# Designing a minibinder against GrpE

The target is protein GrpE from Methanothrix.

Target sequence: MILRVEQMDDDTAVSAQDEEEDESSLTARIDELEGKLVEMRILSEERLDQLMRCRADLDNLMKRSVREKEDTVRYASEKLVQKLLPVLDSLEQAAKHDEGQKVLHMQLLGVLFTEGLVPIEAVGKKFDPYRHEALFQVKKDDLEEDIVAEEIQKGYLFNSRVIRFSKVAVNKPLKAEGCK

Starting binder sequence: GELSPEEAKRARRKFLKAYYQRAGNELLKNNPEAKKRFDEMLKEVEKSEDDDGYPDLANYVAKIVLQ

Predicted complex (target, then binder):
Amino acid sequence: MILRVEQMDDDTAVSAQDEEEDESSLTARIDELEGKLVEMRILSEERLDQLMRCRADLDNLMKRSVREKEDTVRYASEKLVQKLLPVLDSLEQAAKHDEGQKVLHMQLLGVLFTEGLVPIEAVGKKFDPYRHEALFQVKKDDLEEDIVAEEIQKGYLFNSRVIRFSKVAVNKPLKAEGCK
Amino acid sequence: GELSPEEAKRARRKFLKAYYQRAGNELLKNNPEAKKRFDEMLKEVEKSEDDDGYPDLANYVAKIVLQ
Repeated sequence: MILRVEQMDDDTAVSAQDEEEDESSLTARIDELEGKLVEMRILSEERLDQLMRCRADLDNLMKRSVREKEDTVRYASEKLVQKLLPVLDSLEQAAKHDEGQKVLHMQLLGVLFTEGLVPIEAVGKKFDPYRHEALFQVKKDDLEEDIVAEEIQKGYLFNSRVIRFSKVAVNKPLKAEGCK
Repeated sequence: GELSPEEAKRARRKFLKAYYQRAGNELLKNNPEAKKRFDEMLKEVEKSEDDDGYPDLANYVAKIVLQ
């Protein structure tokens, strides 16, 4: 008779204490999980920030790469065009006396200009040291000082860059020299 | 001296128009039918924003003059 009552009491006491510890254990588990959620949220935000910075860097690199490629394509022909300028000059001179060579000059100009060649304006313009090279002076009193009087060699721009300066004669009238 | 792409395009077209009109007048002066057609083609190229029309004009003149 003695053994049965003690076993039931022991089982009941253990069961009641196990439920109380389970409630306290669940509360501790909830706090732990809440702390982990905060940590995971912070880490997620840090990863997102890192991704956004990496994406911005990639976008900037791609924009720079596209611009560099466009510049490479734009200026790839510059050396070839510079080497062709003496040929163009010779053809222009021959074209003054030969209709066949005038047609060839016309054909070559058409092609080169569609590719980005632009002649530099010289005669009748004010001397510009960024586009003109003065070879010598002339003394004409009917022209203003520092006007380009003659074009000795035609200059060109290619894709907005000066690839050859115009070689010119610049006016320095005797009256302007005397007044200054 | 740097030009914007649009300014450079206008400068090229202005020069080409003046040059091609003079050259066409000189090279085709003895062929009124070819000159009339050349003048019509030049007007079309002027109204177009396509610079490739000028090489085509030069090729037309070459066909008339060199053959």

Every structure and every effect on binding described here is predicted by computation, not measured.

1. What happens when the starting binder takes Phe15→Met + Pro55→Gln + Leu66→Val? Predicted affinity falls, and the start remains the working design. Originally, binder Phe15 rests against target Phe113 and Pro119, Pro55 against target Gly110, Val111 and Thr114, and Leu66 against target Gly100 and Val103. The mutant cannot be placed reliably on the target, so its contacts are unknown. Disturbing three largely nonpolar patches at once may be too much.

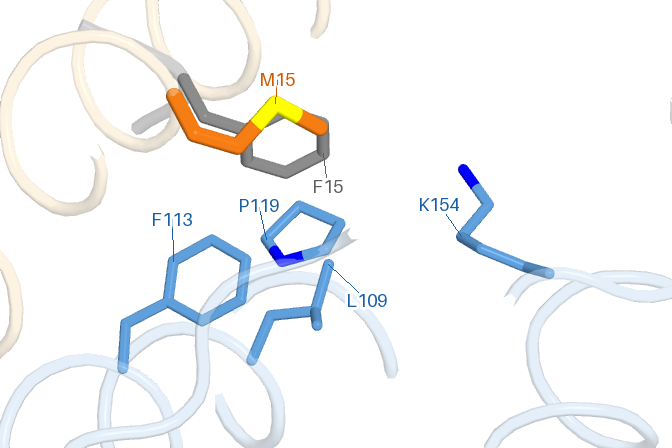
Phe15→Met near target Phe113 and Pro119, with the old side chain in gray, the new one in orange and target residues in blue. Dashes in these pictures mark polar contacts in a single prediction; the discussion ignores those that don't recur across predictions.

2. What does Leu16→Gly do in the binder's first helix? It raises predicted affinity and joins the working design. Leucine lay against target Phe113, which glycine hardly reaches. However, binder Tyr20 and Tyr54 now meet that ring, and Tyr20 gains a hydrogen bond to the backbone of target Gly110. Glycine usually destabilizes a helix, but here the vacated space seems to let the tyrosines settle closer.

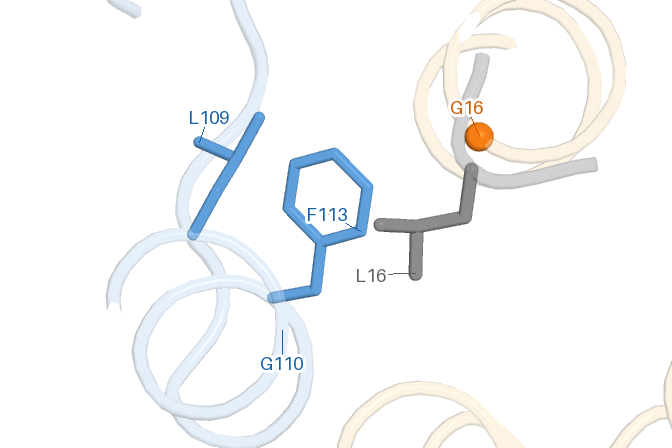
Leu16→Gly beside target Leu109, Gly110 and Phe113.

3. How does the binder fare with Gly1→Ser + Pro5→Glu + Arg12→Gln? Predicted affinity rises, and all three mutations are kept. Binder Gln12 retains arginine's contacts with target Phe113 and Val118, gives up Gly116, and hydrogen-bonds to the target backbone at Phe113 and Leu117. Binder Tyr19 gains a bond to the backbone of target Met106. Position 1 loses its backbone bond to target Arg131, while position 5 still only grazes target Ser160. An amide suits exposed backbone, making Gln12 a plausible cause, though it is not tested alone.

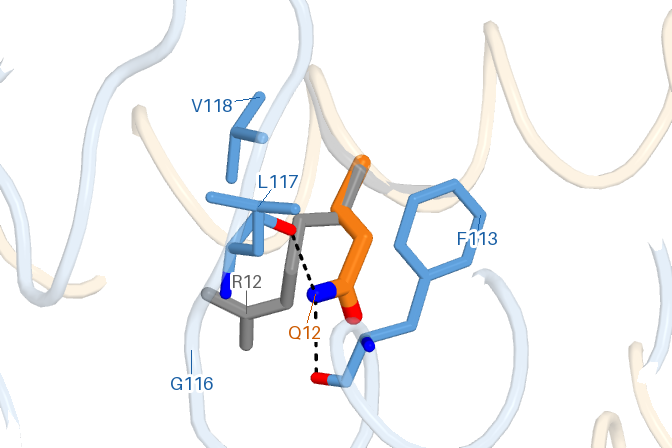
Arg12→Gln with target Phe113, Gly116, Leu117 and Val118.

4. Does Ala23→Gln, in the first helix, help or hurt? Predicted affinity falls, so alanine stays. Either side chain touches target Met106, so glutamine finds no new partner, and farther away binder Leu3 loses a backbone-to-backbone hydrogen bond with target Ser160. Perhaps the longer side chain nudges the binder out of position.

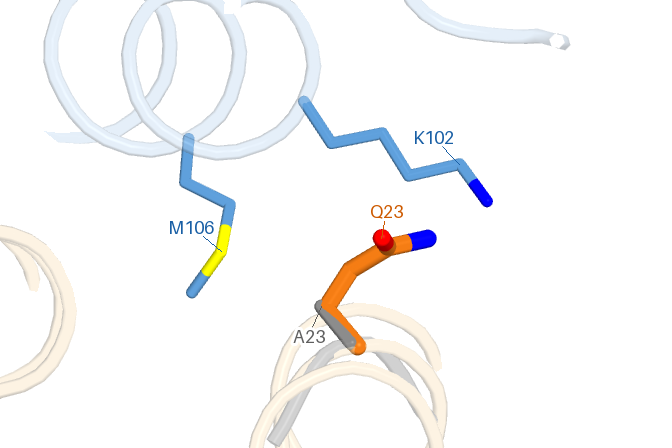
Ala23→Gln next to target Lys102 and Met106.

5. What about Asp51→Val, in a binder loop? Computed affinity drops, and the mutation is discarded. Aspartate only brushes target Thr114, and valine does no more than brush Thr114 and Phe113. Binder Glu26 gains contact with target Lys102, but binder Tyr19 loses its bond to the backbone of target Met106. The new hydrophobic group probably buries too little surface to compensate.

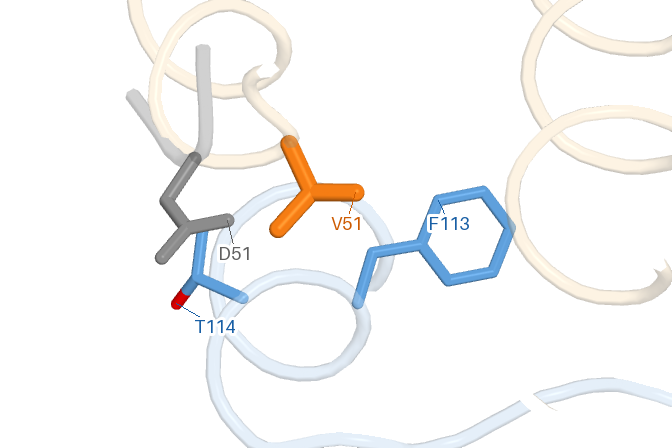
Asp51→Val near target Phe113 and Thr114.

6. What follows from Glu33→Ala in the second helix? Predicted affinity holds about level, and the working design keeps glutamate. Neither residue makes lasting contact with the target, which probably explains why losing the charge matters so little.

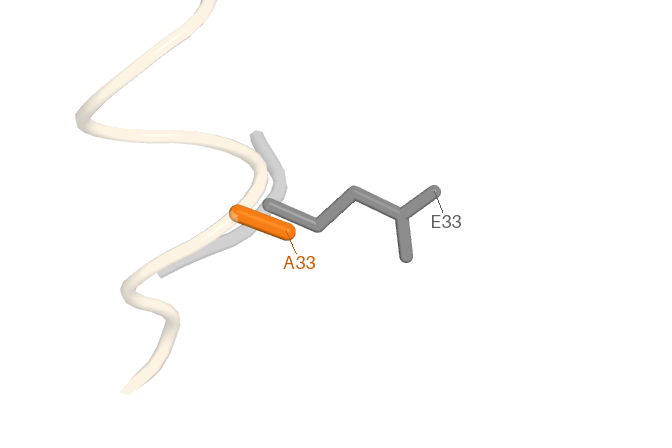
Glu33→Ala, with no target residue close enough to draw.

7. Where does Ser1→Gln + Asp51→Gln + Pro55→Gln lead? To a steep fall in predicted affinity, and none is kept. Binder Gln1 reaches target Tyr130, and Gln51 merely skims target Phe113 and Thr114. In the binder's third helix, Gln55 trades proline's contacts with target Gly110 and Thr114 for Val111. A polar amide may suit that largely nonpolar spot poorly, although the three effects cannot be separated.

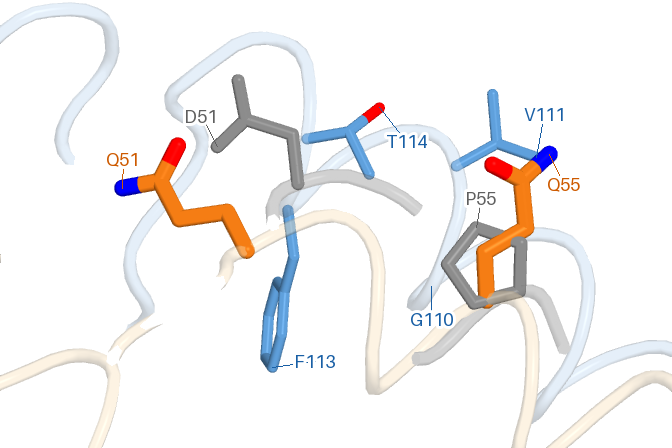
Pro55→Gln and Asp51→Gln with target Gly110, Val111, Phe113 and Thr114.

8. Which way does Ala11→Met + Pro55→Leu move the prediction? Modelled affinity rises, and both mutations enter the working design. In the first helix, alanine scarcely reached target Val118, whereas Met11 lies against Val118 and Leu157. Binder Leu55 keeps contact with target Gly110 and exchanges Thr114 for Val111. Added hydrophobic burial plausibly outweighs two lost contacts, binder Leu3 with target Leu157 and binder Tyr20 with target Phe113. Either mutation, or both, could be responsible.

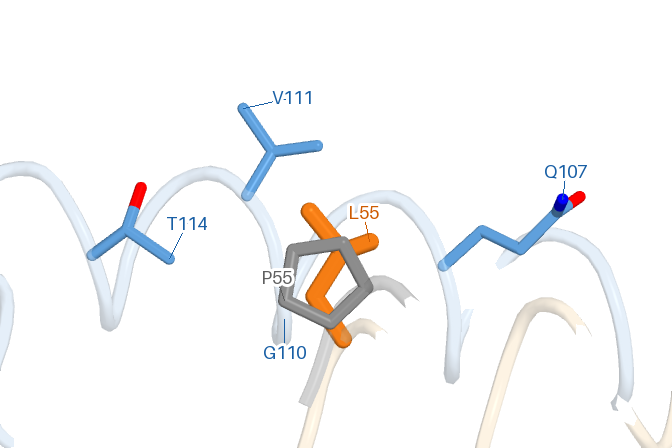
Pro55→Leu among target Gln107, Gly110, Val111 and Thr114.

9. What should we expect of Gly16→Asn + Val65→Ile? Predicted affinity falls sharply, and the pair is dropped. Binder Asn16 now presses on target Phe113, while binder Tyr54 loses that ring. In the third helix, Ile65 touches target Val103 as valine did. Binder Leu27, Asp52 and Ala62 gain contacts with target Val103, Thr114 and Gln107, respectively, to no avail. Refilling the space at position 16 may undo the benefit of trial 2, though the bulkier isoleucine could contribute.

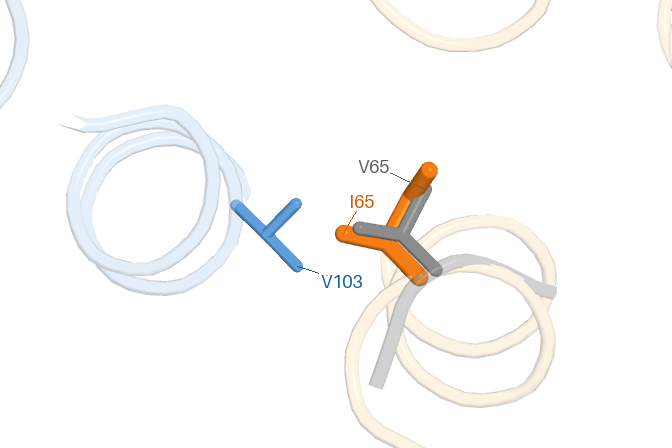
Val65→Ile beside target Val103.

10. How does Gln12→Arg + Ala23→Gln turn out? Predicted affinity goes down, leaving the working design unchanged. Binder Arg12 still meets target Phe113 and Val118 but lacks glutamine's backbone hydrogen bonds, and position 23 stays on target Met106. New contacts from binder Phe15 to target Leu109 and binder Asp52 to target Thr114 do not compensate. The missing bonds may matter, but Gln23 was unfavorable alone and could explain the fall.

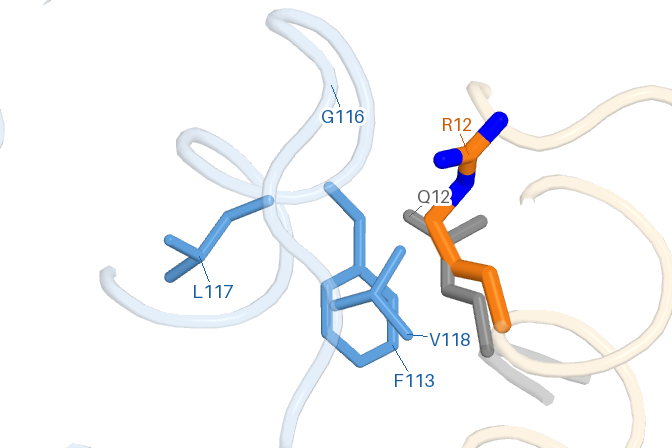
Gln12→Arg alongside target Phe113, Gly116, Leu117 and Val118.

11. What comes of adding two hydroxyls through Phe15→Tyr + Ala58→Ser? Predicted affinity falls a long way, and neither is retained. Binder Tyr15 keeps target Phe113 and Pro119 as partners. In the third helix, Ser58 stays against target Met106 and Gln107 and adds a hydrogen bond to the Met106 backbone. Binder Leu27 and Ala62 also gain contacts, so the contacts do not explain the loss. One possibility is the cost of stripping water from a hydroxyl as it is buried.

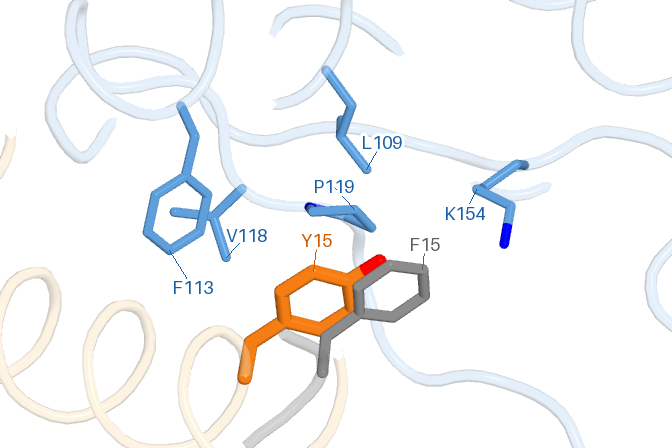
Phe15→Tyr with target Leu109, Phe113, Val118 and Pro119.

12. And if the mutations are Ser1→Gln + Ala58→Ser + Asn59→Ala? Computed affinity drops heavily, so the working design stands. Position 1 touches target Tyr130 either way, but binder Ser58 loses target Met106, and Ala59 cannot make asparagine's hydrogen bond to target Gln107. The first helix gains some contacts yet loses those of Met11 with target Val118, Gln12 with target Leu117, and Lys14 with target Glu121. Changes in the third helix may therefore shift the whole interface.

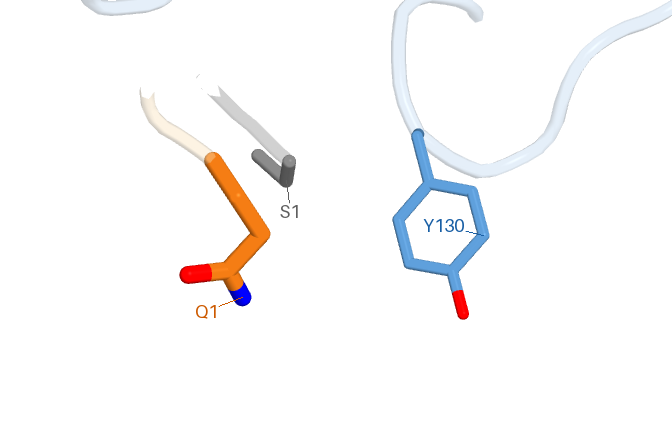
Ser1→Gln next to target Tyr130.

13. What is the effect of Ser4→Asn + Tyr19→His? Predicted affinity plunges, and both are set aside. Binder Ser4, in a loop, hardly touches target Ser160. Binder Tyr19, in the first helix, nestles among target Lys102, His105, Met106 and Leu109, hydrogen-bonding to His105 and the Met106 backbone. No dependable arrangement emerges for the mutant complex. The smaller histidine is the likelier culprit, since it would struggle to reproduce tyrosine's reach.

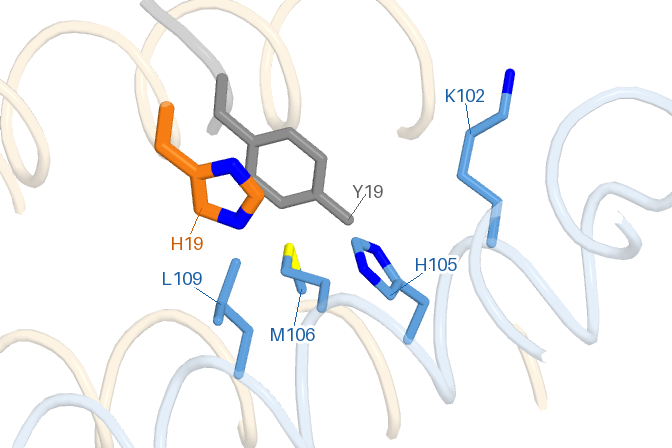
Tyr19→His among target Lys102, His105, Met106 and Leu109.

14. How does Lys14→Arg + Phe15→Ser + Asp51→Tyr compare? Its predicted affinity falls far below that of the working design, which is retained. Binder Arg14 preserves the salt bridge to target Glu121 without lysine's close packing, and Tyr51, like aspartate, only grazes target Thr114. Binder Ser15 still touches target Pro119 but loses Phe113. Removing that aromatic pairing seems the main cost, and a new contact between binder Leu27 and target Val103 does not offset it.

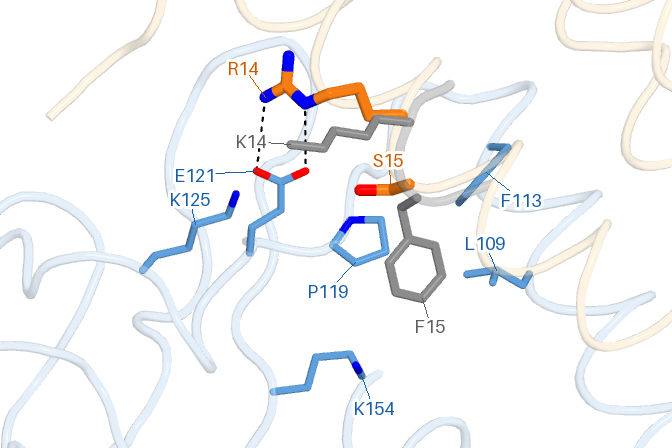
Phe15→Ser and Lys14→Arg near target Phe113, Pro119, Glu121 and Lys125.

15. What does Phe15→Ile + Leu55→Gln + Asn59→Thr bring? A large fall in predicted affinity, so nothing is carried forward. The mutations replace the ring against target Phe113 and Pro119, the leucine against target Gly110 and Val111, and the amide bonded to target Gln107. The mutant's position on the target is too uncertain to read new contacts, but several anchors may weaken together.

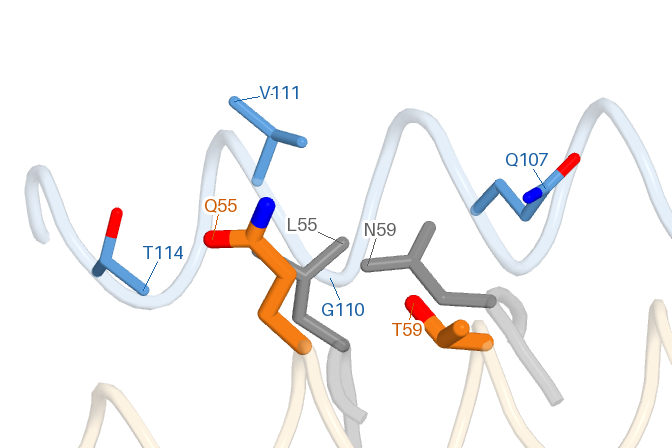
Leu55→Gln and Asn59→Thr with target Gln107, Gly110, Val111 and Thr114.

The best design overall comes from trial 8 and carries Gly1→Ser + Pro5→Glu + Ala11→Met + Arg12→Gln + Leu16→Gly + Pro55→Leu. Its predicted affinity is far above the starting binder's, and its interface is modelled with confidence.

Final binder sequence: SELSEEEAKRMQRKFGKAYYQRAGNELLKNNPEAKKRFDEMLKEVEKSEDDDGYLDLANYVAKIVLQ

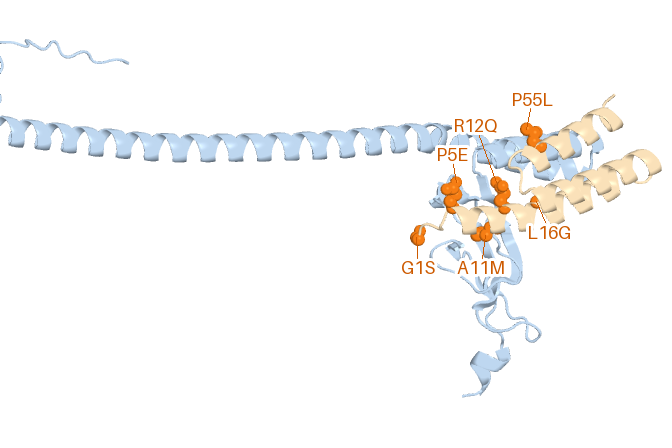
The whole final complex, with the target in pale blue, the binder in pale orange and side chains that differ from the start as orange spheres.

What, then, does this target want? The predictions favor a binder whose first and third helices cover the target helix bearing Met106 and Phe113, along with the neighboring strands. They favor aromatic rings at binder positions 15, 19, 20 and 54, and hydrophobic side chains such as Met11 and Leu55. The preferred polar groups have definite partners: binder Gln12 with the target backbone, Lys14 with target Glu121, and Asn59 with target Gln107. Small residues also matter, with glycine favored at binder position 16 and alanine at 23 and probably 58.

The predictions argue against filling those small sites, replacing binder Phe15 or Tyr19, or placing glutamine at 55 or valine at 51. Only the preferences at 16, 23 and 51 rest on single mutations, so the others are less certain. Above all, an extra contact does not guarantee higher predicted affinity, and leaving room for a neighboring ring can be worth more.